User: How can a small protein grip a site that mixes exposed strand backbone, greasy patches and acidic side chains? The target is an SMP-30/gluconolactonase/LRE family protein from Actinomycetes.

Target sequence: MTIEMIADGLGFTEGPAYLPDGRVAVASVSHGCVYIMDPGGGSPERIDTGGGPNGLCVGSDGSIYVAQNGGNFGADATAGPGVQVIRDGRVDFLAEGMDAPNDLVLGPDGRLWVTDTRAEMDFFHPDESKPVMAVDR

Starting minibinder: PPFRPVGVRRRKRTLTVEGHTITLSEVVVPFEGEPSVVATVVRNNATGESLIFIAPIDDFEEYKRELRARLPEIARELARR

The two are predicted to dock like this:
């Protein structure tokens, strides 16, 4: 098998995800954006989210769901904490008013399950420090 | 034909390679009747720099062995950035 490097220089990246068309998405926490890469190479497409995007997951229609931490990790633009969605290159919020979203997945009922953790983890009670919230798509 | 993954798997782990703290974040997309595809982000946690890799795979255990064998070289490359 051949393991190929397809990108570098994208800052502090999180959570690779596959899009239905076979492209790869990563969040750049420090750049405040999502990069989308063609496995065949070329320059990544950049979609600005602001803030500190973290985990990603992708719906079957190609929507990219983003756990927006809301912190300032180097991005030019701010964004509050929440869940963002990227459709057709546009960024919208599905949910706001969270503390510090970190990761998310699509659940079997079609809802997003989001970990919403403040930066301080309780090392003595780690299970109690990771609330999970369901968000309607 | 429509894209229809039959079981997307994600894995994230942190390890030490030649004194560097490295995070590996992987997504594996198995397709019916097609080779599986894996994308891996390899990140140096001290600098935040990452390299993104892709491979078509027949055997995920073989992929992991080959990636592990390359990790010292990858970690040194990341440290130079």

Advisor: It has to offer hydrogen-bond partners, cover nonpolar surface and accommodate charge, all without crowding. Every structure and outcome here is computed by a predictive model rather than measured.

User: Mutations are always on the binder. The first trial is E26->T, in strand 2, where E26 only grazes target P16. Is it predicted to sacrifice binding strength?

Advisor: No, predicted strength improves greatly, making this the running best. T26 still only grazes P16, but binder V38 and S50 gain hydrogen bonds to target Y18 and G11. Threonine favors strands, so it may help by steadying the sheet.

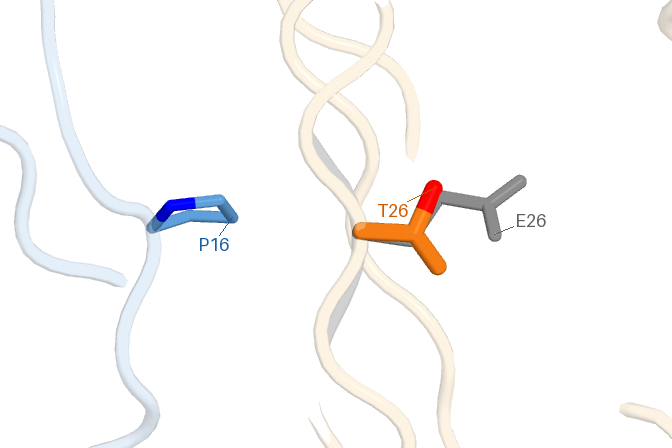
E26->T near target P16, with the old side chain gray, the new orange and target residues blue. Each close-up shows one of several predicted models, with close polar atoms joined by dashes; the discussion ignores those that don't recur across predictions.

User: Next is V27->M/V41->L. These valines, in strands 2 and 3, rest on target P16, and V27 also on Y18. Is the variant predicted to bind more strongly?

Advisor: No, it appears to bind far more weakly and is dropped. No reliable pose emerges. Longer side chains without beta branching may fit poorly here, though either mutation could be responsible.

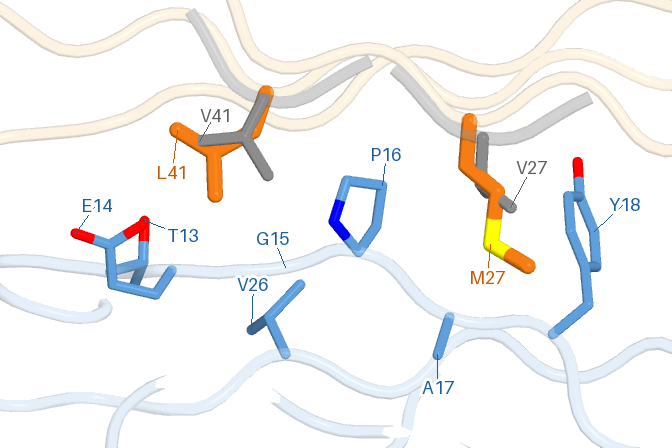
V27->M/V41->L around target P16, Y18 and V26.

User: In F3->Y/R10->W, binder loop residue F3 lies against target Y18, L19, P20 and G22. R10, in strand 1, pairs with target D103 and hydrogen-bonds to the backbone of L56 and L104. True or false: predicted binding is less tight than the running best's.

Advisor: True, by a wide margin. Y3 keeps only P20, and W10 finds no stable partner. Tryptophan may be too bulky for that polar spot, but tyrosine could share the blame.

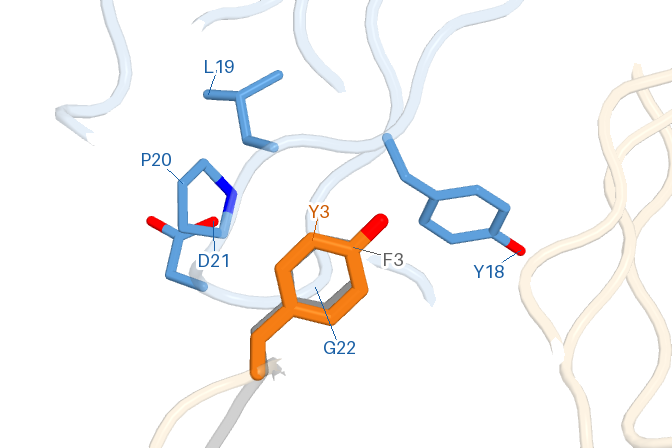
F3->Y beside target Y18, L19 and P20.

User: Does A39->M/E62->I cost predicted strength? Binder A39, in strand 3, contacts target P16, Y18 and V24, while helix residue E62 touches target M1.

Advisor: Yes, a great deal. I62 still touches M1, and M39 trades Y18 for A17. Binder V27 and V38 also lose contacts with Y18, so methionine may be wedging the surfaces apart.

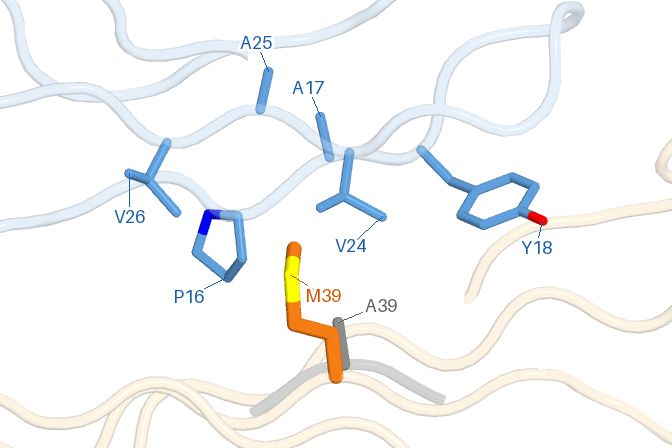
A39->M among target P16, A17, Y18 and V24.

User: F3->Y/R10->E again alters the ring by target P20 and the partner of target D103. Is stronger binding predicted?

Advisor: No, it appears far weaker. Y3 merely brushes target L106, E10 has no lasting contact, and binder R9 takes over D103. Repulsion between the acids could explain the shift, though the tyrosine again confounds it.

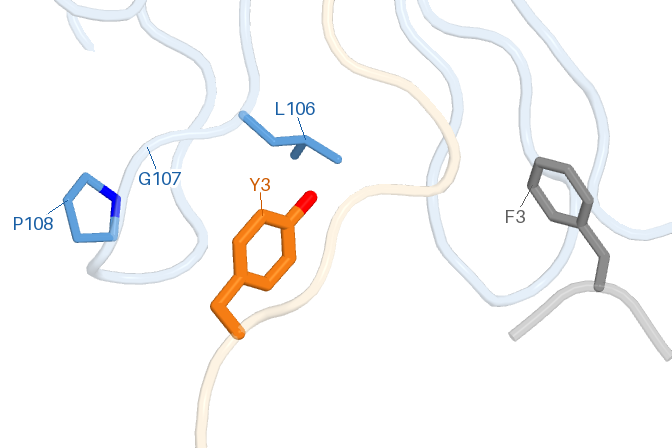
F3->Y near target L106 and P108, with the old binder laid onto the new pose.

User: R10->E/R43->E replaces D103's partner and strand 3's R43, which packs on target F12, bonds to T13's backbone and pairs with E14. True or false: modelled binding weakens.

Advisor: True, it weakens sharply, with no dependable pose. Both mutations put an acid where it would face a target acid, so repulsion is plausible.

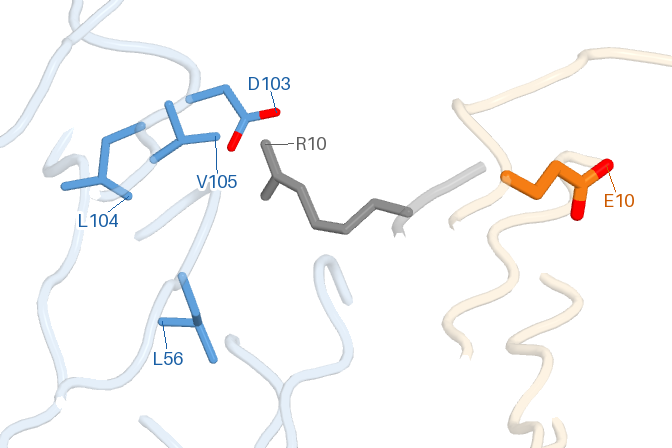
R10->E near target D103 and L104, with the variant laid onto the earlier pose.

User: F53->R/I54->H changes strand 4. F53 covers target I3, E4 and M5. I54 pairs backbones with target E4 and contacts I6 and P39. Is predicted strength sacrificed?

Advisor: Yes, heavily. R53 hydrogen-bonds to I3's backbone but leaves M5, while H54 keeps the old contacts and bonds to target Y18. The new bonds perhaps fail to repay the cost of burying polar groups.

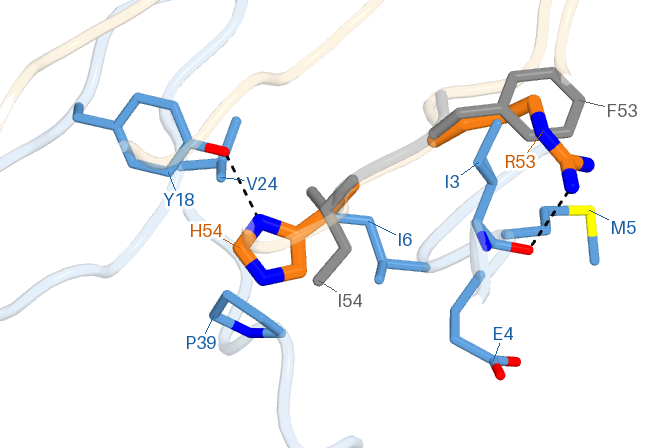
F53->R/I54->H along target I3 to I6, Y18 and P39.

User: A39->V/I54->Y changes the alanine by target P16, Y18 and V24, and the isoleucine by target E4, I6 and P39. Is it predicted to bind more strongly?

Advisor: Yes, it appears stronger and becomes the running best. V39 contacts P16 and V24, while Y54 keeps the old contacts and also reaches V24. Together they probably fill this nonpolar patch better.

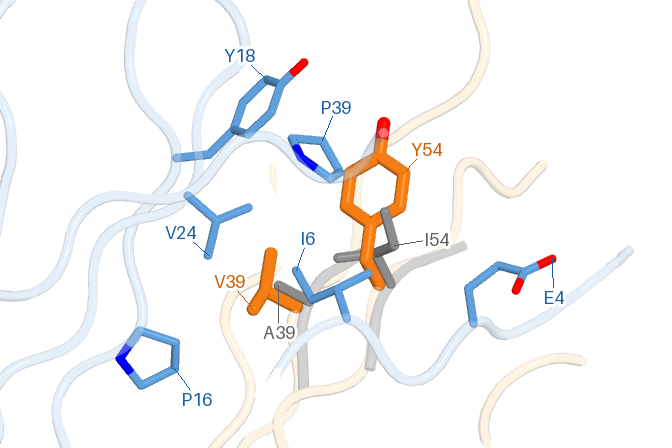
A39->V/I54->Y around target I6, P16, V24 and P39.

User: L51->S alters a strand 4 leucine lying on target M5 and D8. True or false: predicted binding loosens.

Advisor: False; it is roughly equal, and L51 stays. Serine keeps M5 and loses D8, suggesting that the D8 contact matters little.

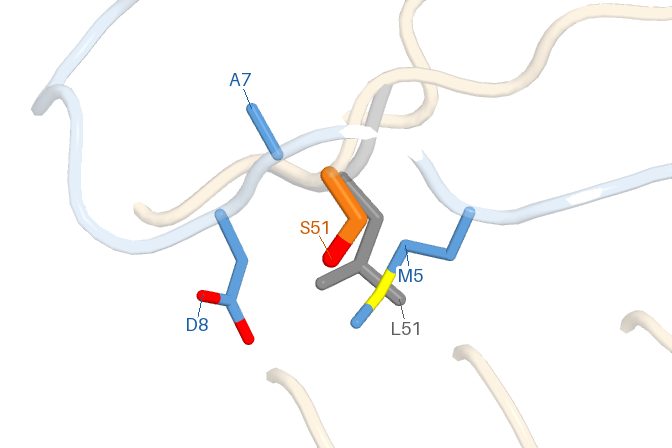
L51->S beside target M5 and D8.

User: In R10->K/V41->I, R10 holds target D103, L56 and L104, and V41 now touches target T13 and P16. Does predicted strength suffer?

Advisor: No, it improves, and both mutations join the running best. K10 retains arginine's interactions and adds target V105. I41 extends to target E14 and V26 while staying beta-branched. Either added contact could account for the gain.

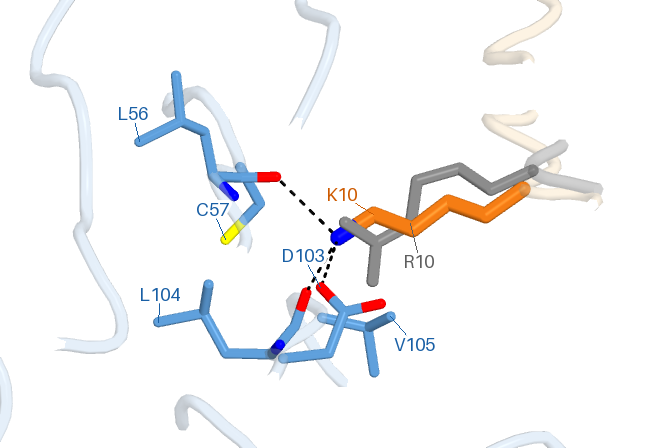
R10->K among target L56, D103, L104 and V105.

User: Is I41->H predicted to bind more strongly? That isoleucine nestles against target T13, E14, P16 and V26.

Advisor: No, it appears much weaker. H41 hydrogen-bonds to T13 but gives up E14 and V26. A flat, polar ring seems a poor substitute for compact hydrocarbon here.

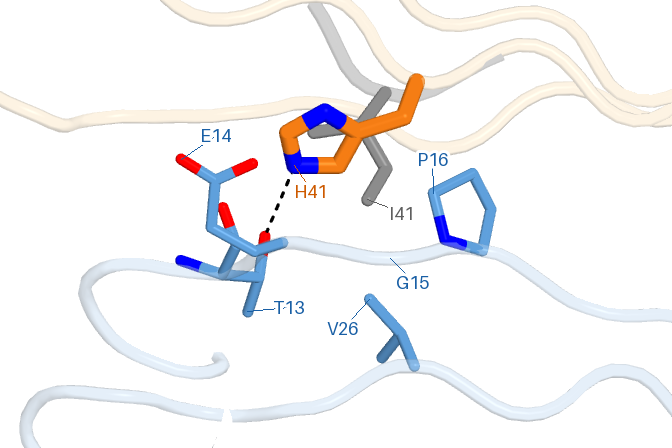
I41->H among target T13, E14, P16 and V26.

User: K10->R/Y54->T changes the lysine by target D103 and V105, and the tyrosine on target I6, V24 and P39. True or false: modelled binding is less tight.

Advisor: True, so neither is kept. R10 loses V105, and T54 retains its backbone pairing and I6 but misses V24 and P39. Reduced packing is the likely cause.

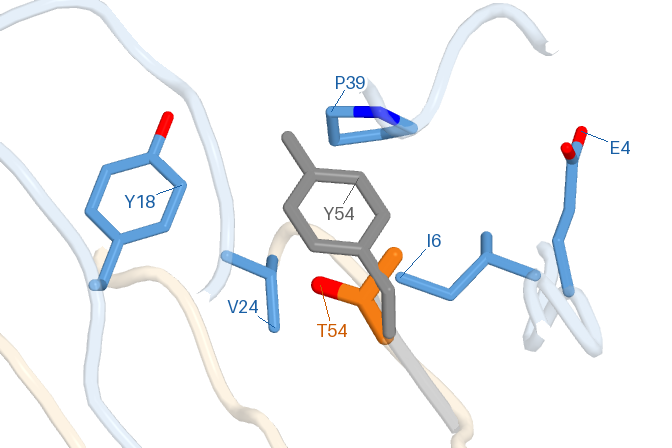
Y54->T near target I6, V24 and P39.

User: Does E66->N, at a helix residue resting on target I3, sacrifice predicted strength?

Advisor: No, strength is preserved, though E66 stays. N66 only skims target M1 and I3, so this contact seems peripheral.

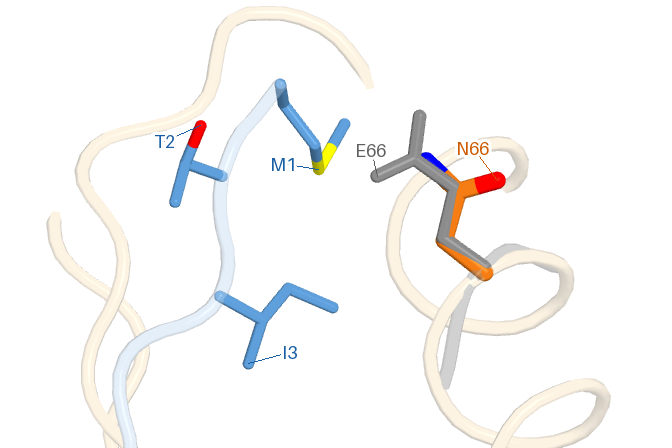
E66->N near target M1 and I3.

User: In S25->R/F53->N, strand 2's S25 touches target P16, and F53 covers target I3 and M5. Is stronger binding predicted?

Advisor: No, it appears comparable and is not adopted. R25 pairs with target E14, but binder K12 loses that salt bridge. N53 keeps M5 and bonds to E4's backbone, while binder Y54 loses its pairing there. The exchanges may cancel.

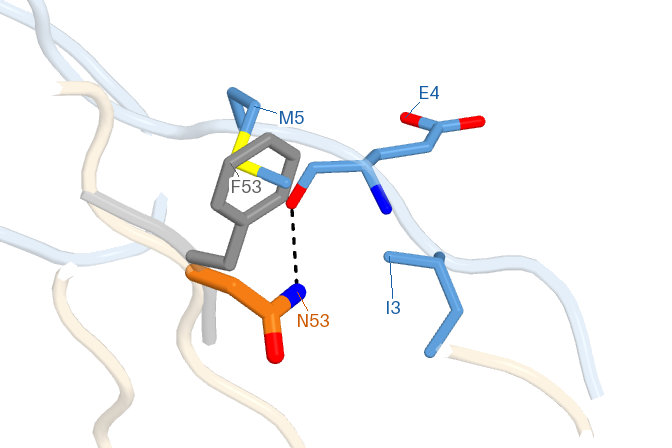
F53->N beside target I3, E4 and M5.

User: Y54->N replaces just the ring spanning target I6, V24 and P39. True or false: predicted binding falls below the running best's.

Advisor: True. N54 keeps the E4 backbone pairing, I6 and P39, but cannot reach V24. This single mutation shows tyrosine contributing in the model, probably through broader nonpolar coverage.

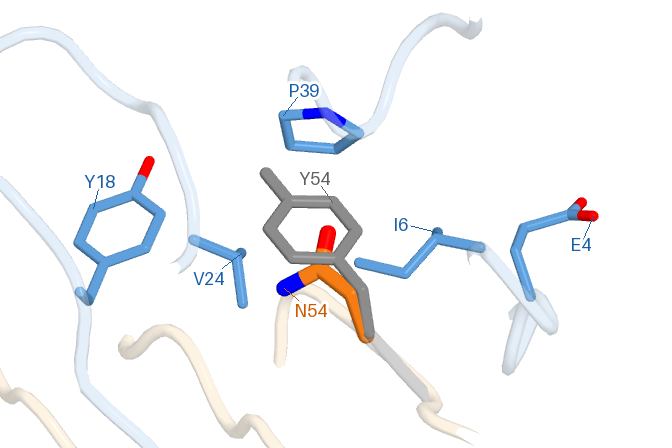
Y54->N near target E4, I6, V24 and P39.

User: K10->L/R43->L replaces the residues paired with target D103 and E14. Is predicted strength sacrificed?

Advisor: No, it holds about level, and the running best stands. L10 barely reaches target P16. L43 keeps target F12, with which binder G48 gains backbone pairing. These salt bridges seem dispensable, so the earlier losses with glutamate or tryptophan may reflect repulsion or bulk more than missing positive charge.

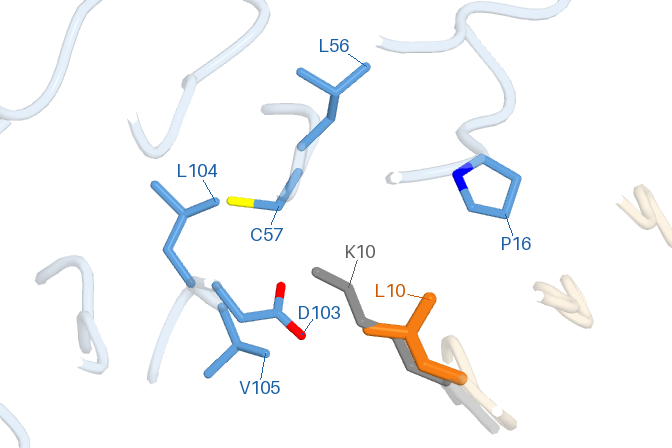
K10->L near target P16, D103 and V105.

User: In F31->Q/L51->F, binder loop residue F31 leans on target Y18, and L51 on target M5 and D8. Is it predicted to bind more strongly?

Advisor: No, it appears comparable and is set aside. Q31 hardly meets Y18, F51 matches leucine's contacts, and binder F3 moves to target W113. Both mutated positions look tolerant.

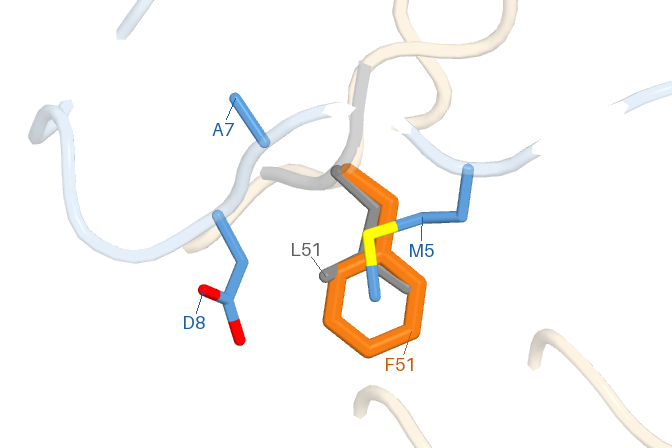
L51->F beside target M5 and D8.

User: In I52->W/R70->F, strand 4's I52 pairs backbones with target I6 and A7 and also packs against T13 and V26. Helix residue R70 bonds to target I3's backbone. True or false: predicted binding weakens.

Advisor: True, drastically, and no credible pose remains. Tryptophan may overfill the space and disrupt strand pairing, while phenylalanine cannot make arginine's hydrogen bond. Their effects cannot be separated.

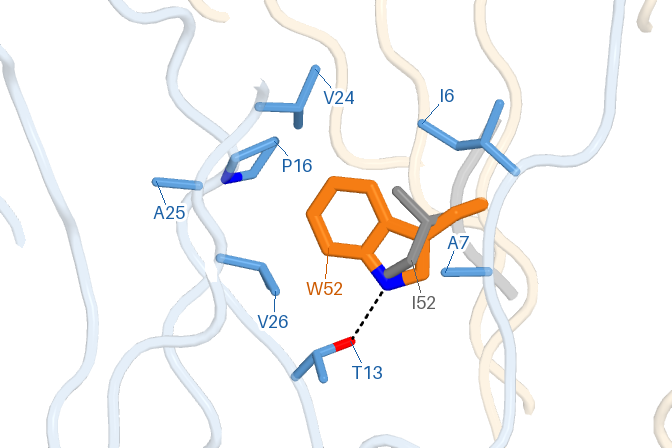
I52->W among target I6, A7, T13 and V26.

User: In P1->M/F3->R, binder P1 has no settled contact, and F3 lies on target Y18, L19 and P20. Does it cost predicted strength?

Advisor: No, strength is about unchanged, and neither is kept. Neither new residue holds the target, though binder P2 picks up P20. The phenylalanine apparently is not essential.

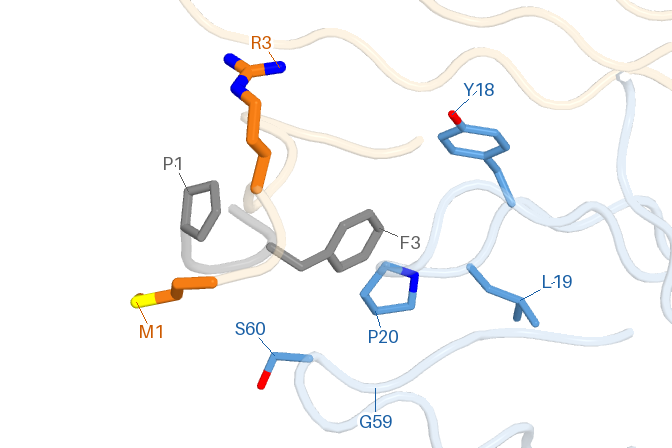
P1->M/F3->R near target Y18, L19 and P20.

User: Which design is best overall?

Advisor: The one carrying R10->K/E26->T/A39->V/V41->I/I54->Y, predicted to bind far better than the start, with a confidently modelled interface.

Final sequence: PPFRPVGVRKRKRTLTVEGHTITLSTVVVPFEGEPSVVVTIVRNNATGESLIFYAPIDDFEEYKRELRARLPEIARELARR

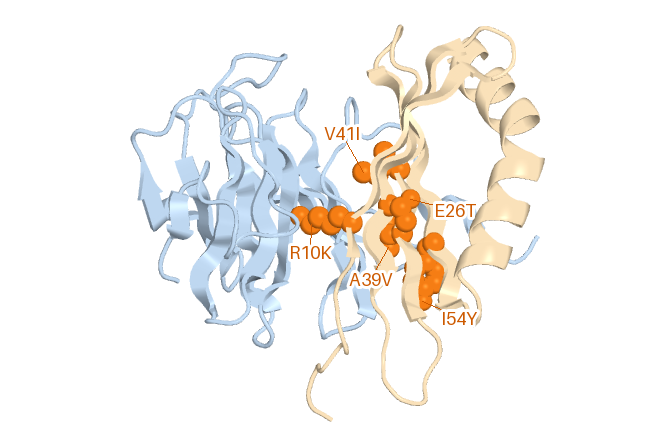
The final complex, with the target pale blue, the binder pale orange and changed side chains as orange spheres.

User: What does this target want from a binder?

Advisor: The predictions favor an edge strand pairing with target E4, I6 and A7 through binder positions 52 and 54, with isoleucine at 52 and tyrosine at 54. Beside it, they favor compact, beta-branched side chains, V27, V39 and I41, over target P16, V24 and V26. Threonine at 26 helps, apparently indirectly. Lysine at 10 and arginine at 43 suit the target's acids, although a leucine pair does about as well. Positions 51 and 66 are forgiving.

The predictions argue against histidine at 41 and small polar residues at 54. From combined mutations, and so less certainly, they also disfavor acids at 10 and 43, tryptophan at 10 or 52, and methionine at 27 or 39.